The target is a DUF2384 domain-containing protein from Marinobacter.

Target sequence: MSNEKPEHSDPGAIQGHIALKGFFGICSEWDCSEEEIRLLLGGVSKRTLDDYLKLPHLMLSPEMLERISYILGIYKSLRAMYPNDERASRRMRLSTSEPPFSGLSAIEFMTSGSIQHLKQTRRYFESKKVSA

Starting nanobody, numbered sequentially along the chain: QVQLQESGGGLVQAGGSLRLSCAVSGSTSRLQIFDWYRQAPGKQRELVASLYRNTLEVYADSVKGRFTITRDNAKNTVYLQMNSLKPEDTAVYYCHAENPILELDGLHQGYWGQGTQVTVSS

Structure prediction before any mutation:
Amino acid sequence: MSNEKPEHSDPGAIQGHIALKGFFGICSEWDCSEEEIRLLLGGVSKRTLDDYLKLPHLMLSPEMLERISYILGIYKSLRAMYPNDERASRRMRLSTSEPPFSGLSAIEFMTSGSIQHLKQTRRYFESKKVSA
Amino acid sequence: QVQLQESGGGLVQAGGSLRLSCAVSGSTSRLQIFDWYRQAPGKQRELVASLYRNTLEVYADSVKGRFTITRDNAKNTVYLQMNSLKPEDTAVYYCHAENPILELDGLHQGYWGQGTQVTVSS
């Protein structure tokens, strides 16, 4: 049991818990491996991932919240573009020649770089949602 | 709308085993997380185990190694295999399922079953 206030966390801890749960749900929908999930969170250790999966009442760093926000934005754009989960998930793994991916899939691009790769991926799909 | 119905609870001696079942019906295609929670008298409801659709499994420290969560997609049924039961495991066990992405948008918190009593005697 955590020594933190388990029943009433500050607003940041509650937001972090909800954000993490949503992020893991998206990753499950995209069939992400544990390694891919850790990389999307900035390269966290297996121990840190295990702790996060327990959804503790903890405060997430601004960078972590920002990463999750980009992933949510990407997901929302995909849901606007595709009628079902399978097609959206396949799109995330499709090799894409256009910048910023330059031959990588969105998942490969996002797991190979910094938080800026998440931001660029969000921008890409946002632009595709509008121009569709 | 999703409906969840637990079964398989009952009285068992310490050291024994039970398997809980949760039949999931209704509009189930978007559900991503399947959970078992428990609540002992006078205590807060606590997470026991979670199964994310694509193989992630989470267990409370108190049950790790003794309990296993599984899902049979063909039957739309979630199971909790409980081995090496202890009197401390006595509680009402609740099945829960959700799409946590919708909860981020404030649309839905998830679906709960009515619970099934597990009593472990010494």

All structures and binding effects described here were predicted by computation, and none was measured.

The first candidate, L107A in the binder's CDR3, was expected to leave binding about where it was. Neither the leucine nor the smaller alanine held a steady contact with the target, which may be why trimming the side chain mattered so little. The starting nanobody remained the working design.

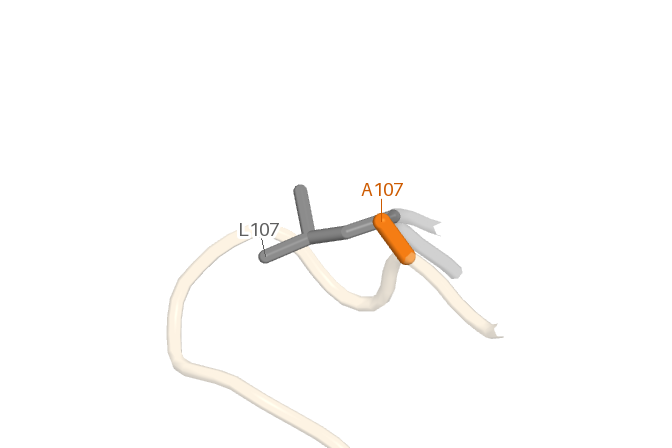
Binder mutation L107A, with the old side chain in gray and the new one in orange; target residues are blue in close-ups, though none is near enough to appear here. Throughout, dashed lines are the polar contacts of just the one model drawn; the discussion ignores those that don't recur across predictions.

Pairing L56I in CDR2 with L104G in CDR3 was predicted to be detrimental to binding. Binder L56 had only grazed target I37 and L53, but L104 had nestled against target I18, G22 and L72. The candidate could not be placed on the target with confidence. Glycine has no side chain to cover that nonpolar patch, a plausible cost, although either mutation could have been responsible.

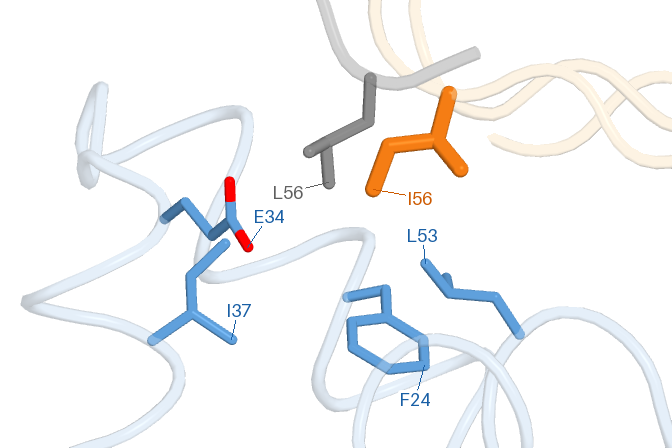
Binder mutation L56I beside target F24, E34, I37 and L53.

With R53K in CDR2 and L104K in CDR3, the modelled binder underperformed the working design. Binder R53 had made hydrogen bonds to target S28 and E29, and no reliable binding mode emerged after the changes. Lysine preserved the charge at position 53, so the likelier trouble was putting a charge where L104 had met a hydrophobic surface.

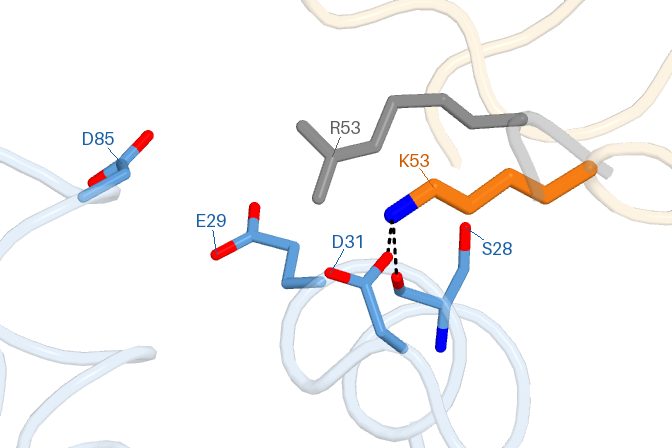
Binder mutation R53K near target S28, E29, D31 and D85.

After R53K was combined with N99K in CDR3, predicted affinity was higher. Binder K53 kept the backbone hydrogen bond to target S28 but gave up the bond to the backbone of E29, while position 99 had no steady contact before or after. The whole binder shifted, bringing its R30, Q32 and I33 against target R79, E29 and G25, respectively, although Q32 lost its hydrogen bond to E29. The added CDR1 packing may explain the gain, which could not be assigned to either mutation alone. Both entered the working design.

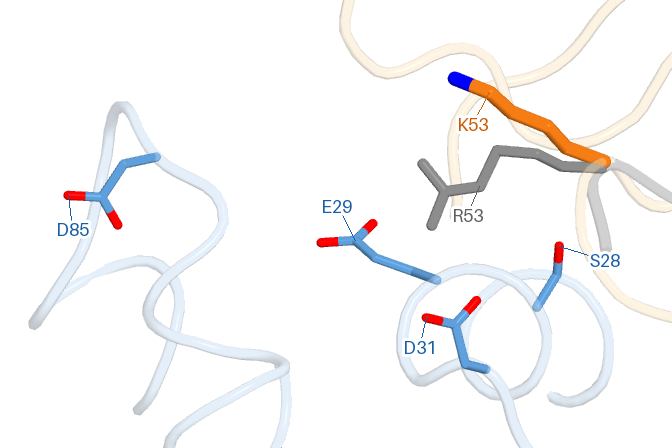
Binder mutation R53K with target S28, E29, D31 and D85 around it.

L56G in CDR2 and P100S in CDR3 were together expected to weaken binding severely. In the new working design, L56 rested against target E34 and L53, and P100 against target G25 and Y75. The candidate had no convincing fit. Both mutations remove nonpolar surface and free up the backbone, so lost packing and floppier loops may each have contributed.

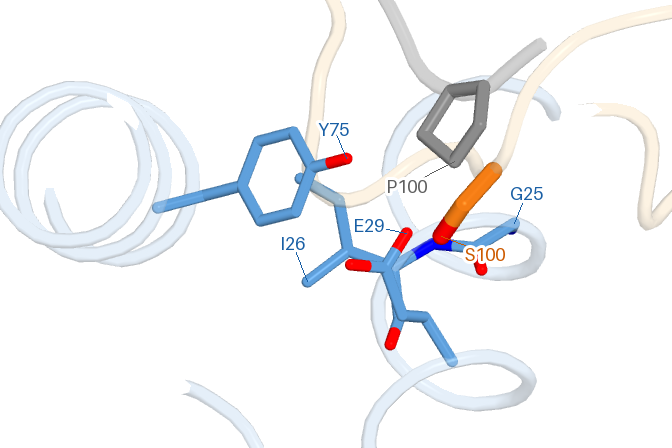
Binder mutation P100S, overlaid on the earlier design's pose, with target G25, I26, E29 and Y75.

L56I on its own was predicted to be strongly detrimental relative to the working design. The leucine's contacts with target E34 and L53 gave way to an uncertain placement of the whole binder. Isoleucine is the same size and similarly greasy, but it branches closer to the backbone, which suggests that side-chain shape mattered at this point in CDR2.

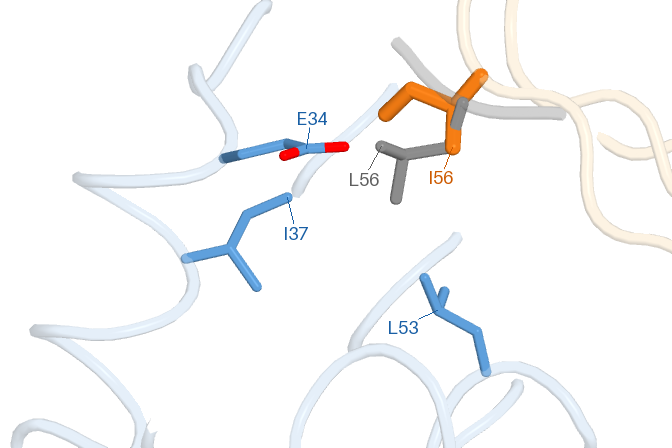
Binder mutation L56I, overlaid on the earlier design's pose, with target E34, I37 and L53.

With Y52F and L56V in CDR2, the binder fell far short of the working design in predicted binding. Binder Y52 had lain against target F24 and G25, and the candidate yielded no trustworthy complex. Phenylalanine kept the ring but dropped the hydroxyl, while valine shortened position 56 and gave it the same early branch as isoleucine. Given the L56I result, valine could have been enough to cause the loss, leaving the hydroxyl's value unknown.

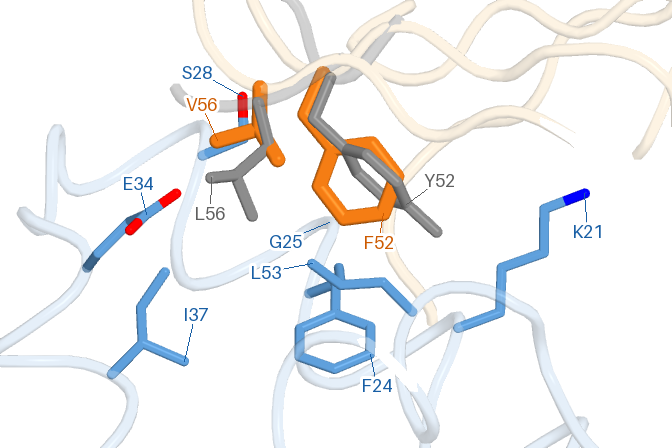
Binder mutations Y52F and L56V, overlaid on the earlier design's pose, with target residues including F24, G25, E34 and L53.

After N54R in CDR2 and E98Q and L107A in CDR3, computed affinity rose. Binder N54 had hydrogen-bonded to target S28 and touched D31. The longer, positively charged arginine kept a backbone hydrogen bond to S28, lay along target S28 and E29, bonded to the E29 backbone and reached target E86 for a salt bridge. Binder Q98 still touched target K21 but lost the glutamate's salt bridge, and position 107 still had no steady partner.

Elsewhere, binder Q32 regained its hydrogen bond to target E29, and binder Y52 added contact with target S28. Arginine's fit to this acidic patch is an appealing explanation, though the mutation was never tested alone. All three were carried forward.

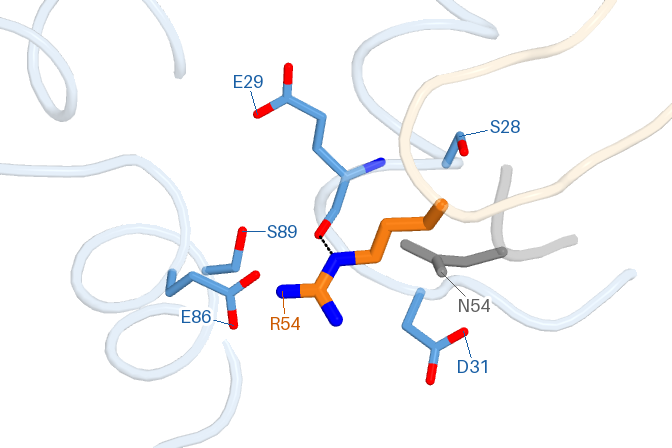
Binder mutation N54R among target S28, E29, D31, E86 and S89.

Q32R in CDR1, the reversion R54N and L102E in CDR3 were expected to weaken binding greatly. Binder Q32 had hydrogen-bonded to target E29 and Y75, whereas arginine formed a salt bridge with target D85. Asparagine at 54 held none of the contacts R54 had made. Binder L102 had leaned on target Y75 and K76, but its glutamate replacement ended up near the like-charged target E29. The binder also shifted, breaking the salt bridge from its E103 to target K76. The new charge pair apparently could not offset these losses.

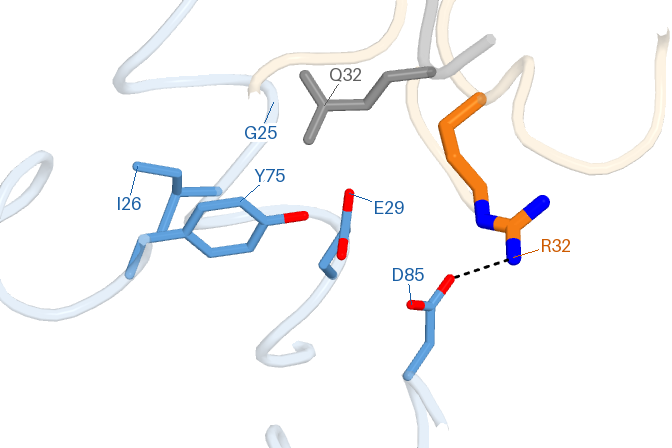
Binder mutation Q32R near target G25, I26, E29, Y75 and D85.

The CDR2 pair Y52R and R54K was predicted to be highly unfavorable for binding. Binder Y52 had covered target F24, G25 and S28, and R54 had engaged target S28, E29 and E86. No dependable arrangement was found for the candidate. A flexible, charged arginine may be a poor substitute for an aromatic ring, and lysine offers fewer hydrogen bonds than arginine, but the two effects could not be separated.

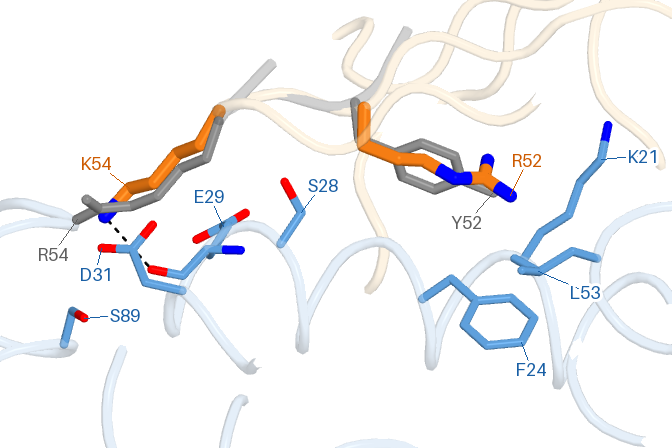
Binder mutations Y52R and R54K with target residues including F24, S28, E29 and D31.

With L102I and H108S in CDR3, the modelled binder trailed the working design. Isoleucine at 102 still met target Y75 and K76, but the small serine at 108 lost the histidine's contact with target I18. Binder Y52 also slipped off target S28. Reduced packing could account for the decline, as could a subtler mismatch in the isoleucine's shape.

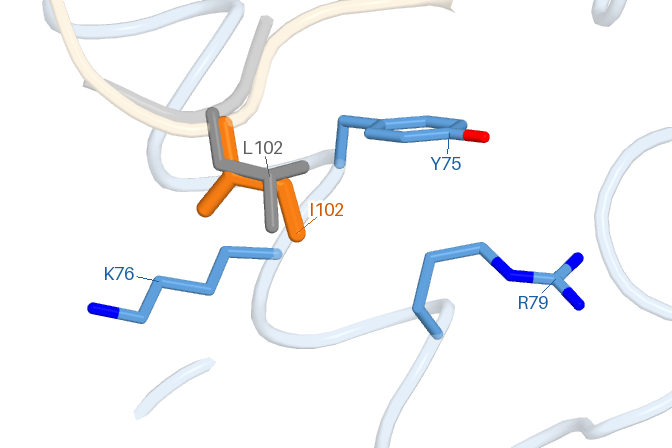
Binder mutation L102I beside target Y75, K76 and R79.

After I33Q in CDR1 and P100F and I101L in CDR3, predicted affinity was far lower. Binder I33 had touched target K21, P100 had touched target Y75, and I101 had sat against target I18, K21 and G22. The candidate had no credible docked structure. Added polarity, a bulky ring and altered branching could each have disturbed this nonpolar packing.

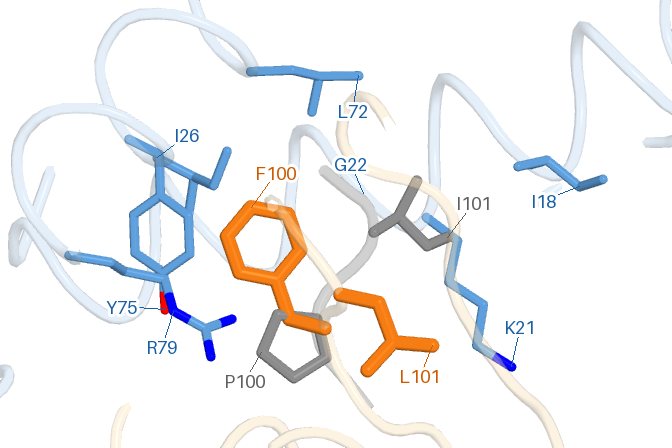
Binder mutations P100F and I101L, overlaid on the earlier design's pose, with target residues including I18, K21, G22 and Y75.

I33Q and P100F, with I101 left intact, were expected to weaken binding sharply as well. The binder's placement was again unresolved, so I101L was not needed for the damage. Glutamine may suit the hydrocarbon stem of target K21 less well than isoleucine did, or phenylalanine may fit poorly where the compact, rigid proline met target Y75.

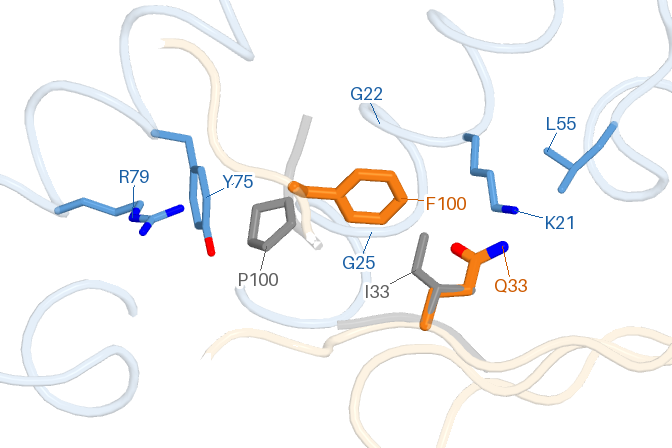
Binder mutations P100F and I33Q, overlaid on the earlier design's pose, with target residues including K21, G25, Y75 and R79.

D105E in CDR3 was predicted to be beneficial relative to the working design. It lengthened the side chain by one carbon and kept the charge. Although D105 had paired with target K76 in the starting nanobody, neither residue had a steady contact at this stage. Binder L47 gained contact with target K54, a backbone hydrogen bond to target S28 passed from binder R54 to K53, and binder H108 left target I18. These indirect changes did not clearly explain the gain. The mutation joined the working design.

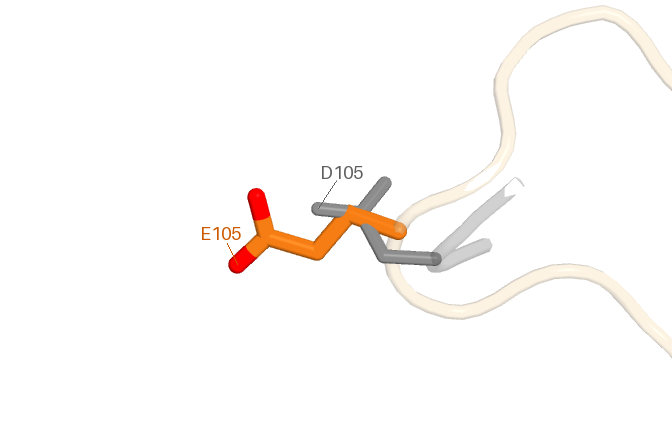
Binder mutation D105E, with no target residue close enough to be drawn.

With L56I in CDR2 and E103G in CDR3, the binder underperformed the working design in predicted binding. Position 56 only brushed the target with either side chain. Glycine at 103 gave up the salt bridge to target K76 for a glancing touch on target L72, and binder Q32 lost its hydrogen bond to target Y75. The missing charge pair was a plausible cause, but L56I had already hurt on its own in an earlier design. Neither mutation was kept.

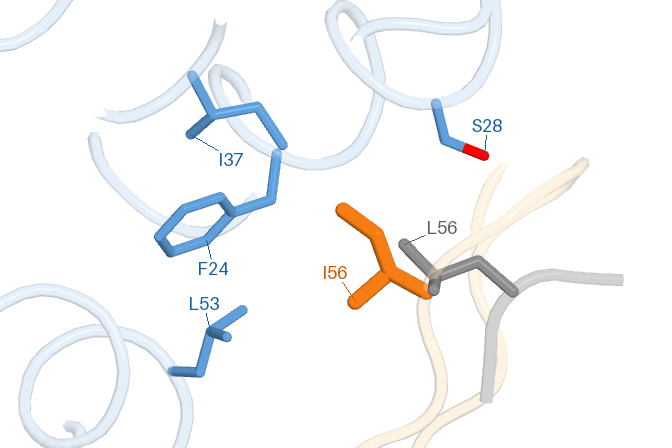
Binder mutation L56I near target F24, S28, I37 and L53.

The best design overall carried R53K, N54R, E98Q, N99K, D105E and L107A. It was predicted to bind far better than the starting nanobody, with moderate confidence in the modelled interface.

Final sequence: QVQLQESGGGLVQAGGSLRLSCAVSGSTSRLQIFDWYRQAPGKQRELVASLYKRTLEVYADSVKGRFTITRDNAKNTVYLQMNSLKPEDTAVYYCHAQKPILELEGAHQGYWGQGTQVTVSS

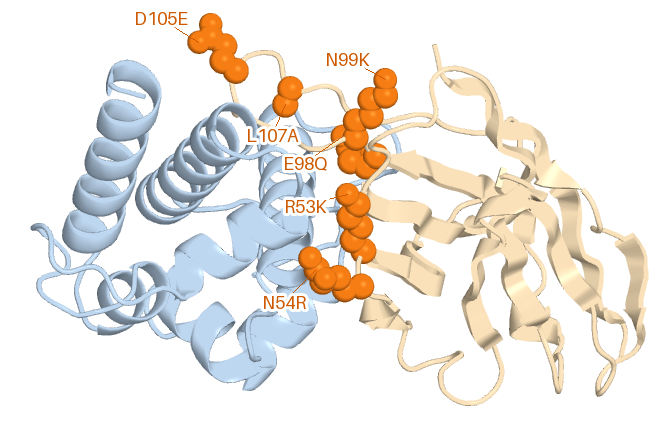
The final complex, with the target in pale blue, the binder in pale orange and the side chains that differ from the start as orange spheres.

For this target, the predictions favored nonpolar packing on the helices, bordered by complementary charges. The packing came from an aromatic binder Y52 on target F24, G25 and S28, binder I33 on target K21, and a hydrophobic CDR3 set of P100, I101, L102 and L104 across target I18, A19, G22, L72, Y75 and K76. Around them, the binder's positive K53 and R54 paired with target D85 and E86, its acidic D35, D61 and E103 paired with target K21, K54 and K76, and its neutral Q32 hydrogen-bonded to target E29 and Y75.

The clearest single-position preferences were glutamate over aspartate at binder position 105 and leucine over isoleucine at 56. The other warnings came from combined mutations and are less certain. The predictions disfavored candidates that replaced the binder's P100, Y52 or R54, put glycine or a charge at 104, made 102 acidic, or removed the acid at 103.